Researcher: An exposed leucine on one of the target's strands lies against the starting nanobody's framework and CDR3. The target is ribosome-binding factor A from a candidate division Zixibacteria bacterium.

Target sequence: MKNFNRTDRVKAQMIRDISEYFDTELADKIKGMVTITYVKLSKDLRYASVYFSYLGEEVNRESVYSFMDRHKNNVRAYLGKVMKIRHIPEIIFKFDPSIEEGIRIEQLLHEINNDKRE

Starting nanobody: EVQLVESGGGLVQPGGSLRLSCAASGRSLRIPSVGWFRQAPGQEREFVALIRWIKGSTDYSDSAKGRFTISRDNAKNTVYLQMNSLKPEDTGVYFCAATVIGLESSRYWGQGTQVTVSS

The two are predicted to dock like this:
């Protein structure tokens, strides 16, 4: 059974805390504007998909993703310091599939299919 | 709630200069970064410049670097884009965007200001 109000509070707090950490420690090390937009939690709260949007030059898009992925454990460690929950989920960063800055669902689906080969 | 209002656009000749302003207003403003973006007709919106509020660090697109300067005035909650040596390819609608840290929405856009560089 889903914990309706607790899960929503955890998602909202994660967006705030990840955004604070990013702005303070990470943002000046990448080119472009990154915004944390949405969090999806697994049912057992062991994994969190943290979606972000990127506004910047397309040539930098992949390196921004790689930067976010490289720092996911630093982000999780920060959340362990600031969140008062029993278990901090593992962090998985993903591009937000919503319509923004010309991002298309077809492009995102193409990237997902290609990840299986790498 | 955050509102962003751009101003300073206009018609200039190649080689000319313009200064754009992005004024931010709203309660409890936590705006870690403000960026300028532009959109030419039939094109996607492209990044121009970004300034980060806490450290003041800046980023520029390759096309803007050396010609444009982004700056801020903390007292007025205003970000400026000084555009020098303007070229026809700089023509477009210029938007400011801000990241806001809060309970819900994380990004806000202004309505845009037109810049036209033409002989």
């Amino acid at each position: 059974m889903k914990n309706f109000n607790r899960t929503d509070r955890v998602k909202a707090q994660m967006i705030r805390d990840i955004s604070e950490y990013f702005d303070t420690e990470l943002a000046d090390k990448i080119k472009g504007m990154v915004t944390i937009t949405y969090v999806k939690l697994s049912k057992d709260l062991r994994y969190a998909s943290v979606y972000f949007s990127y506004l910047g030059e397309e040539v930098n898009r992949e390196s921004v993703y790689s930067f976010m992925d490289r720092h996911k454990n630093n982000v999780r460690a920060y959340l362990g310091k600031v969140m008062k929950i029993r278990h901090i989920p593992e962090i998985i960063f993903k591009f937000d599939p919503s319509i923004e800055e010309g991002i298309r669902i077809e492009q995102l689906l193409h990237e997902i299919n290609n990840d299986k080969r790498e | 709630e955050v509102q962003l209002v751009e101003s300073g656009g206009g018609l200039v000749q190649p080689g000319g200069s313009l200064r754009l302003s992005c004024a931010a207003s709203g309660r409890s403003l936590r705006i870690p970064s403000v960026g300028w973006f532009r959109q030419a007709p039939g094109q996607e919106r492209e990044f121009v410049a970004l300034i980060r509020w806490i450290k003041g660090s800046t980023d520029y697109s390759d096309s803007a670097k050396g010609r444009f300067t982004i700056s801020r005035d903390n007292a007025k909650n205003t970000v400026y884009l000084q555009m020098n040596s303007l070229k026809p390819e700089d023509t477009g609608v210029y938007f400011c965007a801000a990241t806001v840290i809060g309970l819900e929405s994380s990004r806000y856009w202004g309505q845009g200001t037109q810049v036209t560089v033409s002989s």

Modeller: That leucine is L55, numbering each chain sequentially. The binder's CDR2 meets the target's helix end and loop around A27 to G32, while CDR3 lies along the strand carrying T35. Every structure and outcome here is computed, with no assay behind it.

Researcher: What does G102L do in the binder's CDR3?

Modeller: Predicted affinity falls, so the start remains the working design. Both residues only graze target R16. Binder R107 loses a hydrogen bond to target T35, but binder D62 also escapes the like charge of target E57, so the contacts give no clear cause.

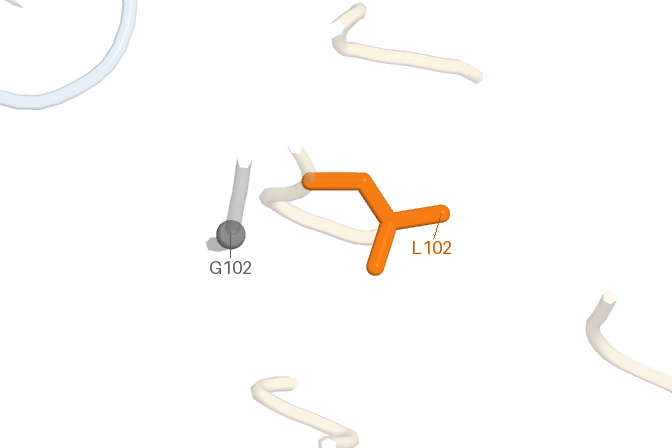
G102L has no target residue near enough to draw; close-ups show old side chains in gray, new ones in orange and target residues in blue. The close-ups each come from a single predicted structure, whose polar contacts are dashed; the text counts only contacts that most of the models share.

Researcher: And A97E, at the base of CDR3?

Modeller: It ranks far worse. The alanine lightly touches target M33, and the glutamate variant has no reliable placement on the target. A larger, charged side chain probably fits poorly beside that greasy methionine.

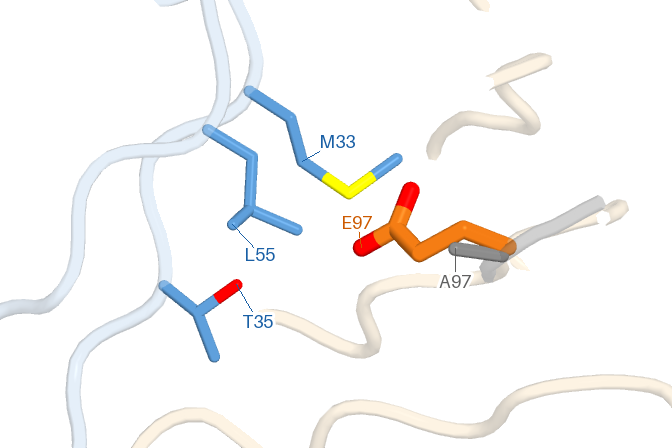
A97E is laid onto the earlier pose, with target M33, T35 and L55.

Researcher: What about V34I in CDR1?

Modeller: Predicted affinity holds steady, and valine stays. Either residue only brushes target M33, so the extra carbon finds no new packing.

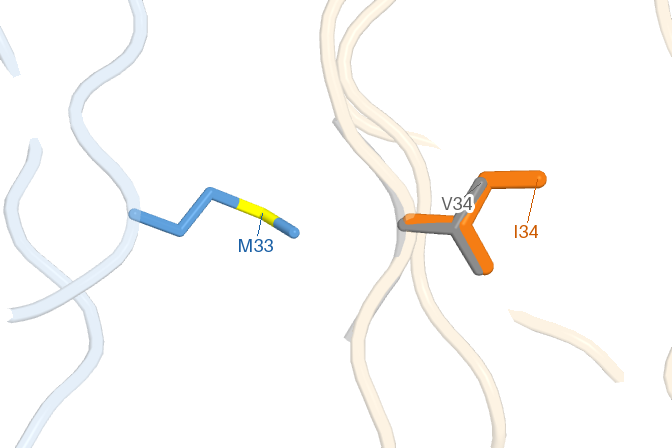
V34I is shown with target M33, the old binder laid onto the new pose.

Researcher: How does R52S in CDR2 fare?

Modeller: It is predicted to impair binding severely. The arginine hydrogen-bonds to the backbone of target A27 and I30 and rests against A27 and D28. Serine is probably too short to reach those carbonyls, and the variant has no dependable pose.

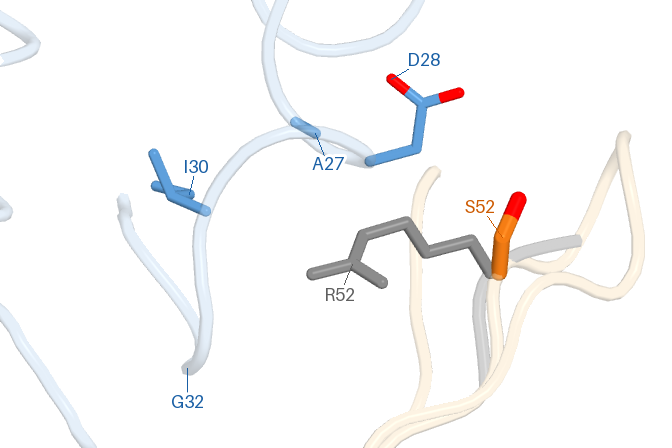
R52S is laid onto the earlier pose, with target A27, D28, I30 and G32.

Researcher: What happens with R107V in CDR3?

Modeller: The modelled interaction gets much stronger, and this variant becomes the working design. The arginine hydrogen-bonds to target T35 and S53 and lies against L55. Valine gives up those bonds but nestles against both L55 and I99. Binder R45 also gains packing on target I103, and binder I54 on target D23. A compact hydrophobic group seems to suit this patch better than a long charged one, which is costly to strip of water.

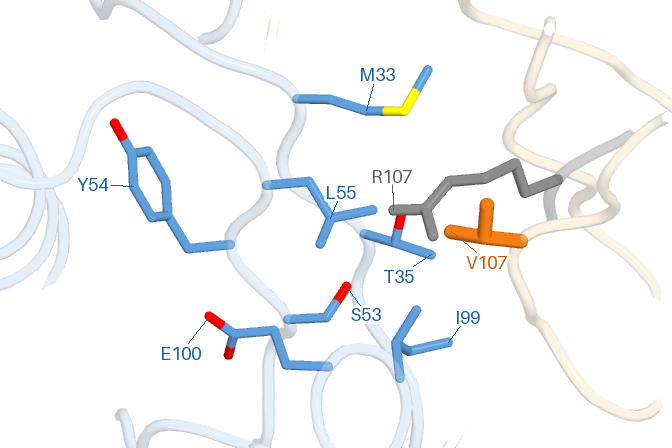
R107V is shown with target M33, T35, S53, Y54, L55, I99 and E100.

Researcher: With that valine in place, what does P32S do in CDR1?

Modeller: Predicted affinity rises, and the working design now carries R107V+P32S. Proline merely rests against target D23, whereas serine hydrogen-bonds to it, plausibly giving the carboxylate a better partner. CDR2 adjusts too: binder I54 leaves target D23, and binder K55 trades its salt bridge with target D28 for packing on T24.

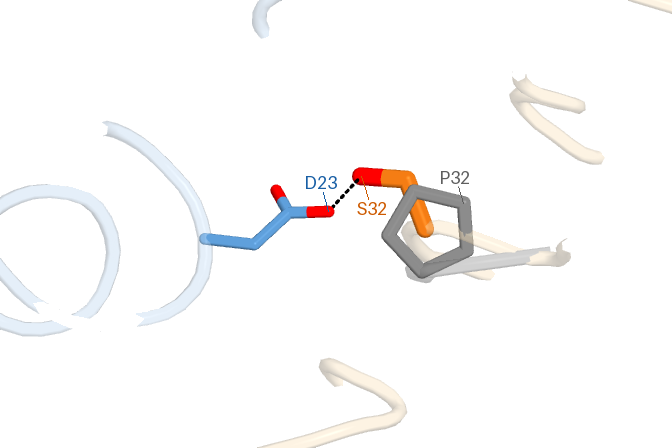
P32S is shown with target D23.

Researcher: And T99W in CDR3?

Modeller: That ranks worse, so threonine stays. Tryptophan spreads across target S19, F22, V34, T35 and I36, but gives up threonine's hydrogen bond to T35. Binder K55 regains its salt bridge and binder I101 gains packing, while binder F37 leaves target M33 and CDR2 leaves target T24. The bulky ring may unsettle the fit, so touching more of the target need not help.

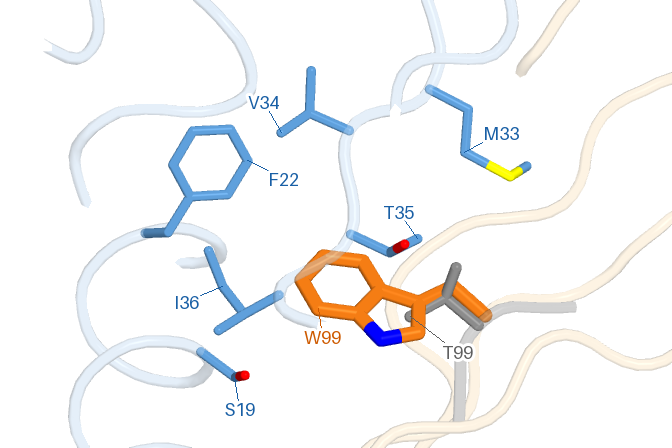
T99W is shown with target S19, F22, M33, V34, T35 and I36.

Researcher: Does S33A in CDR1 matter?

Modeller: It ranks about level and is not adopted. Both residues skim target M33. Binder R52 adds a hydrogen bond to the backbone of target G32, without evident benefit.

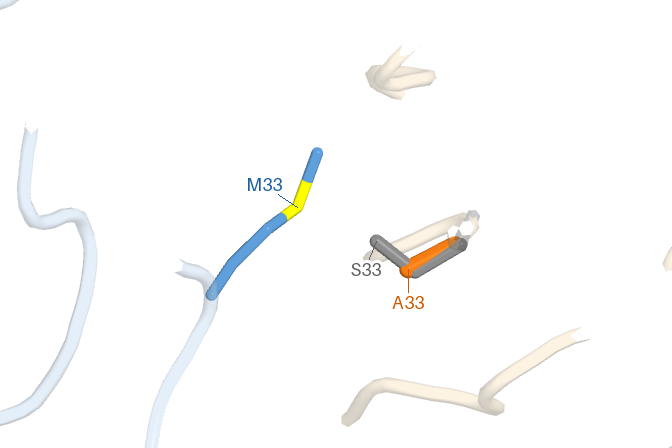
S33A is shown with target M33.

Researcher: What about L103I in CDR3?

Modeller: The modelled interaction gets weaker, and leucine remains. Leucine grazes target A12 and R16, whereas isoleucine settles against F4. Branching next to the backbone might constrain the loop, but the contacts themselves don't account for the drop.

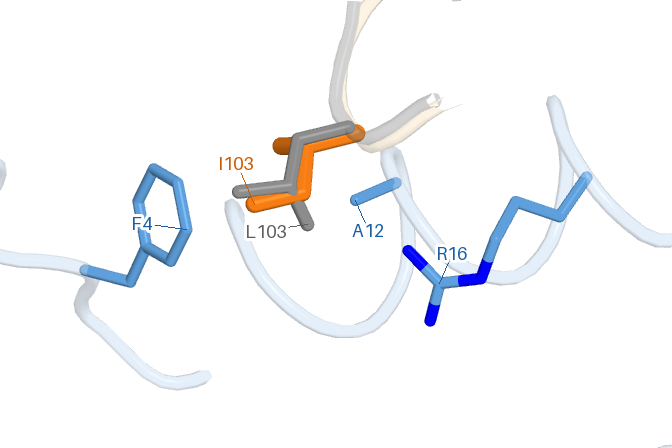
L103I is shown with target F4, A12 and R16.

Researcher: How does I54H in CDR2 compare?

Modeller: It is predicted to impair binding and is set aside. Isoleucine sits against target T24, while histidine hardly reaches D23. Binder K55 also leaves T24, and hydrogen bonds vanish from binder D59 to target G32 and from binder T99 to target T35. K55's restored salt bridge and extra packing by binder I101 apparently don't compensate.

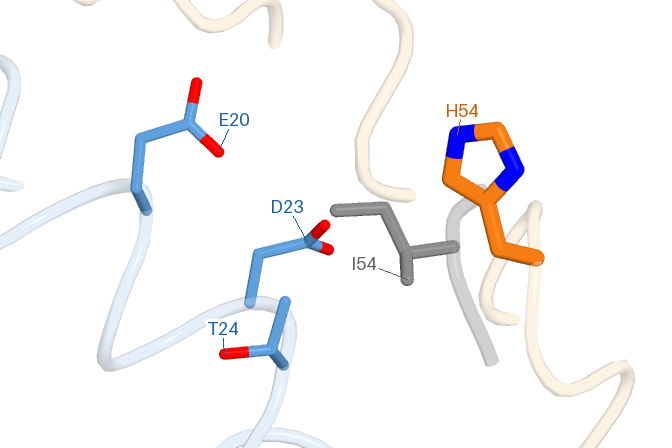
I54H is shown with target E20, D23 and T24.

Researcher: And I101V in CDR3?

Modeller: Predicted affinity is essentially unchanged, so isoleucine stays. Valine keeps the packing against target R16 and S19, suggesting that the extra carbon is dispensable.

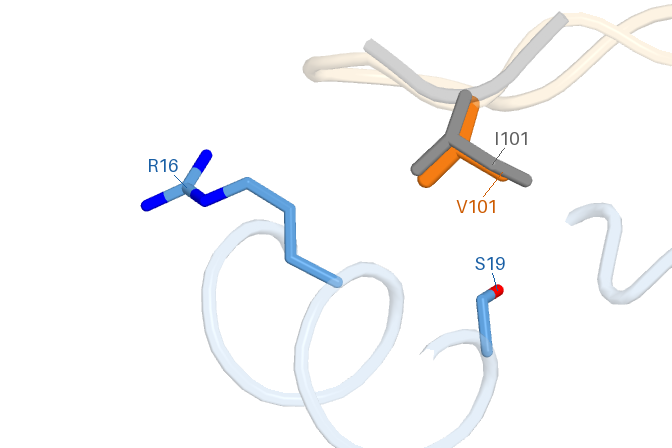
I101V is shown with target R16 and S19.

Researcher: What does L103M do?

Modeller: It ranks alongside the working design without replacing it. Methionine adds target I15 to leucine's contacts with A12 and R16, but all are glancing.

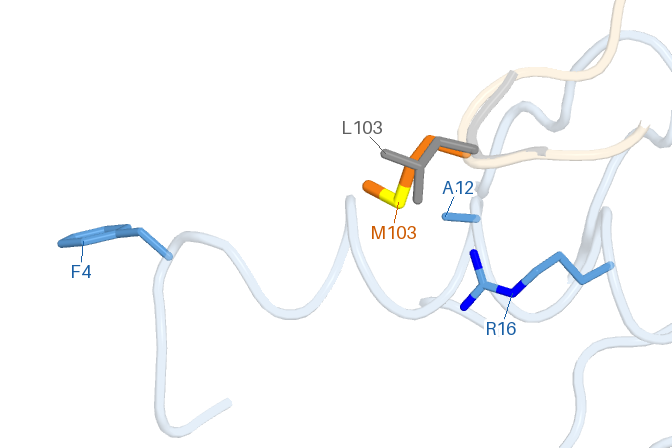
L103M is shown with target F4, A12 and R16.

Researcher: What about R52A?

Modeller: Predicted affinity falls sharply. Alanine cannot supply arginine's hydrogen bonds to the backbone of target A27 and I30, and, as with serine, no trustworthy pose emerges. Together the two substitutions suggest that this arginine anchors CDR2.

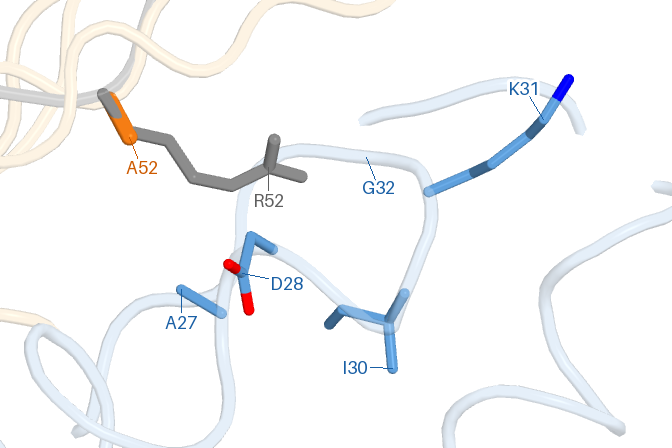
R52A is laid onto the earlier pose, with target A27, D28, I30, K31 and G32.

Researcher: How does G102A fare?

Modeller: The modelled interaction is about as strong as before, and glycine stays. Alanine likewise just skims target R16, so the loop does not seem to require glycine here.

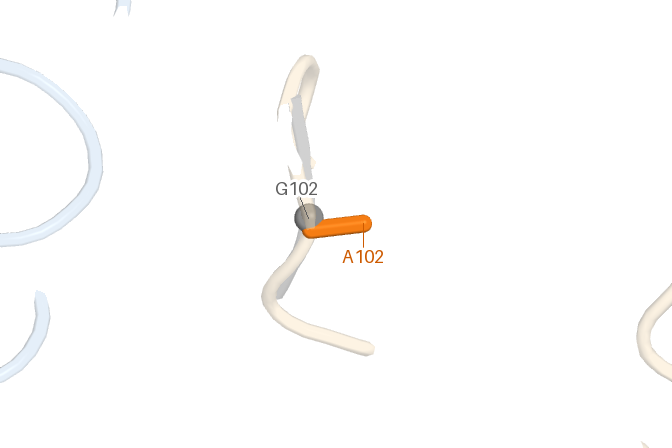
G102A is shown with no target residue close enough to draw.

Researcher: And S106T in CDR3?

Modeller: The ranking hardly moves, so serine remains. Threonine keeps a faint contact with target T35 and adds one with I99, apparently too light to matter.

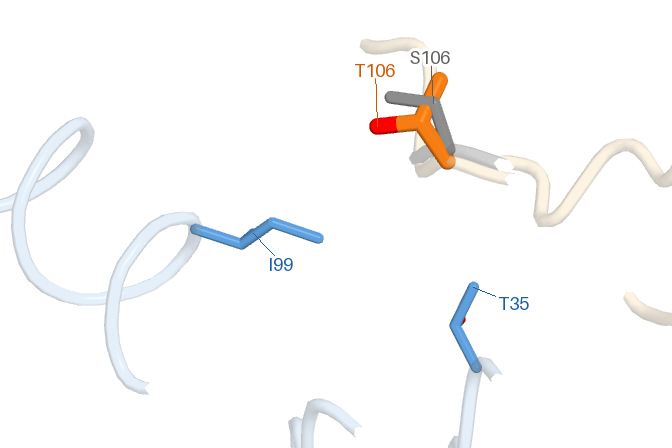
S106T is shown with target T35 and I99.

Researcher: What happens with G102R?

Modeller: Predicted affinity stays level, and it is not kept. Like glycine, arginine scarcely meets target R16, though binder I54 gains packing on target D23. Since so large a residue is tolerated, size alone cannot explain the leucine result, which also comes from an earlier working design.

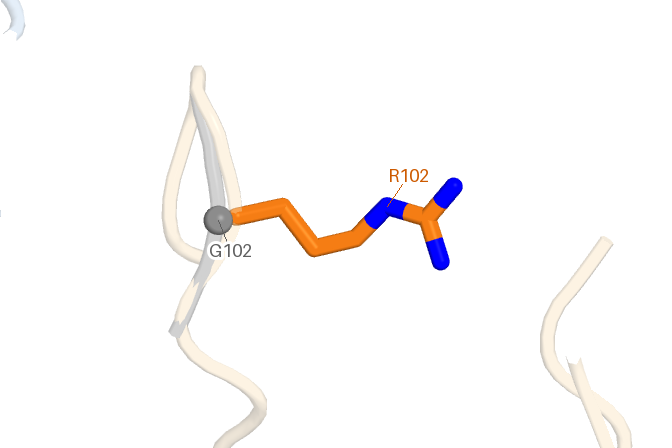
G102R is shown with no target residue near enough to include.

Researcher: What about L103F?

Modeller: It is predicted to leave binding much the same, so leucine stays. The ring lies against target F4 and A12, more closely than leucine meets A12 and R16, and binder I54 picks up target D23. Isoleucine also reaches F4, so that contact alone seems to decide nothing.

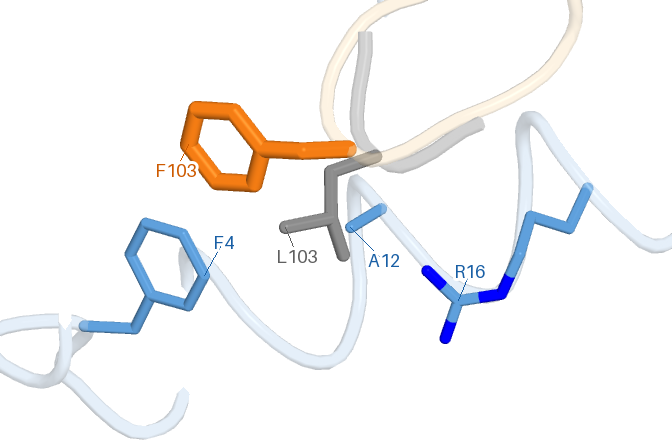
L103F is shown with target F4, A12 and R16.

Researcher: Does S105T in CDR3 change anything?

Modeller: It ranks about the same and is not carried forward. Both residues brush target I15, T35, I36 and T37, and threonine loses only a faint touch on S19.

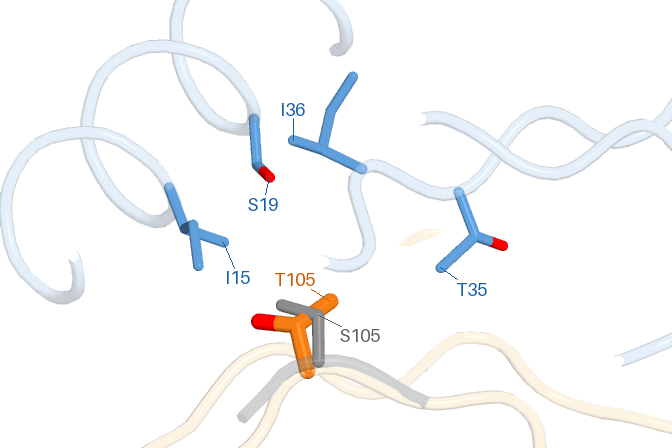
S105T is shown with target I15, S19, T35 and I36.

Researcher: And K55D in CDR2?

Modeller: The modelled interaction gets far weaker. Lysine lies against target T24 and hydrogen-bonds to its backbone, while the aspartate variant cannot be placed with confidence. Aspartate cannot donate that bond, and nearby target D23 and D28 probably repel it.

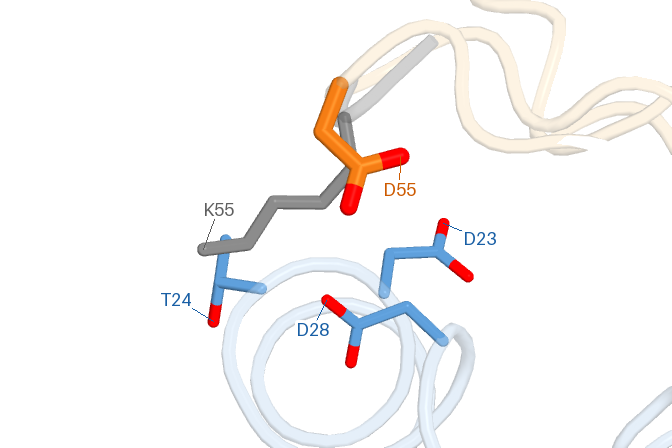
K55D is laid onto the earlier pose, with target D23, T24 and D28.

Researcher: Which design comes out best overall?

Modeller: The one carrying R107V+P32S, which ranks far better than the start and has a confidently predicted interface.

Final sequence: EVQLVESGGGLVQPGGSLRLSCAASGRSLRISSVGWFRQAPGQEREFVALIRWIKGSTDYSDSAKGRFTISRDNAKNTVYLQMNSLKPEDTGVYFCAATVIGLESSVYWGQGTQVTVSS

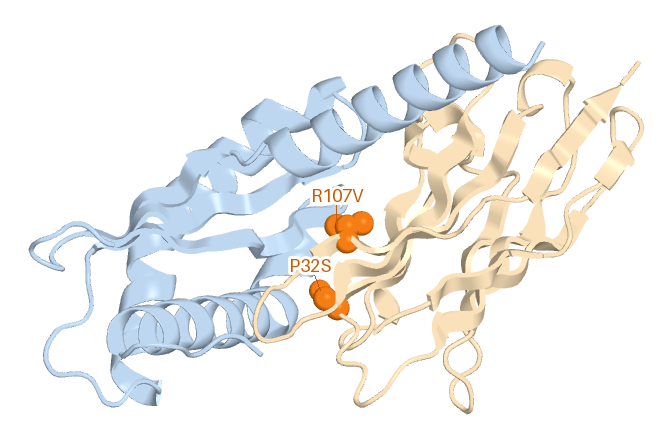
The final complex shows the target in pale blue, the binder in pale orange and the side chains that differ from the start as orange spheres.

Researcher: So what does this target want from a binder?

Modeller: The predictions favor hydrophobic cover for target M33, L55, I99 and I103, supplied by a compact valine at binder 107 together with framework F37 and W109. In the model, binder Q39 and R45 add polar links to target Q107 and E106, though no substitution tests these framework residues.

Along the target's acidic stretch from D23 to D28, they favor hydrogen-bond donors: serine at binder 32, arginine at 52 reaching the target backbone, and lysine at 55, with isoleucine at 54 against target T24. Threonine at binder 99 suits target T35.

They disfavor shortening binder R52, placing acids at binder 55 or 97, and putting tryptophan at 99 or histidine at 54. Binder positions 33, 34, 101 to 103, 105 and 106 tolerate some change without predicted gain, although leucine at 102 and isoleucine at 103 rank worse.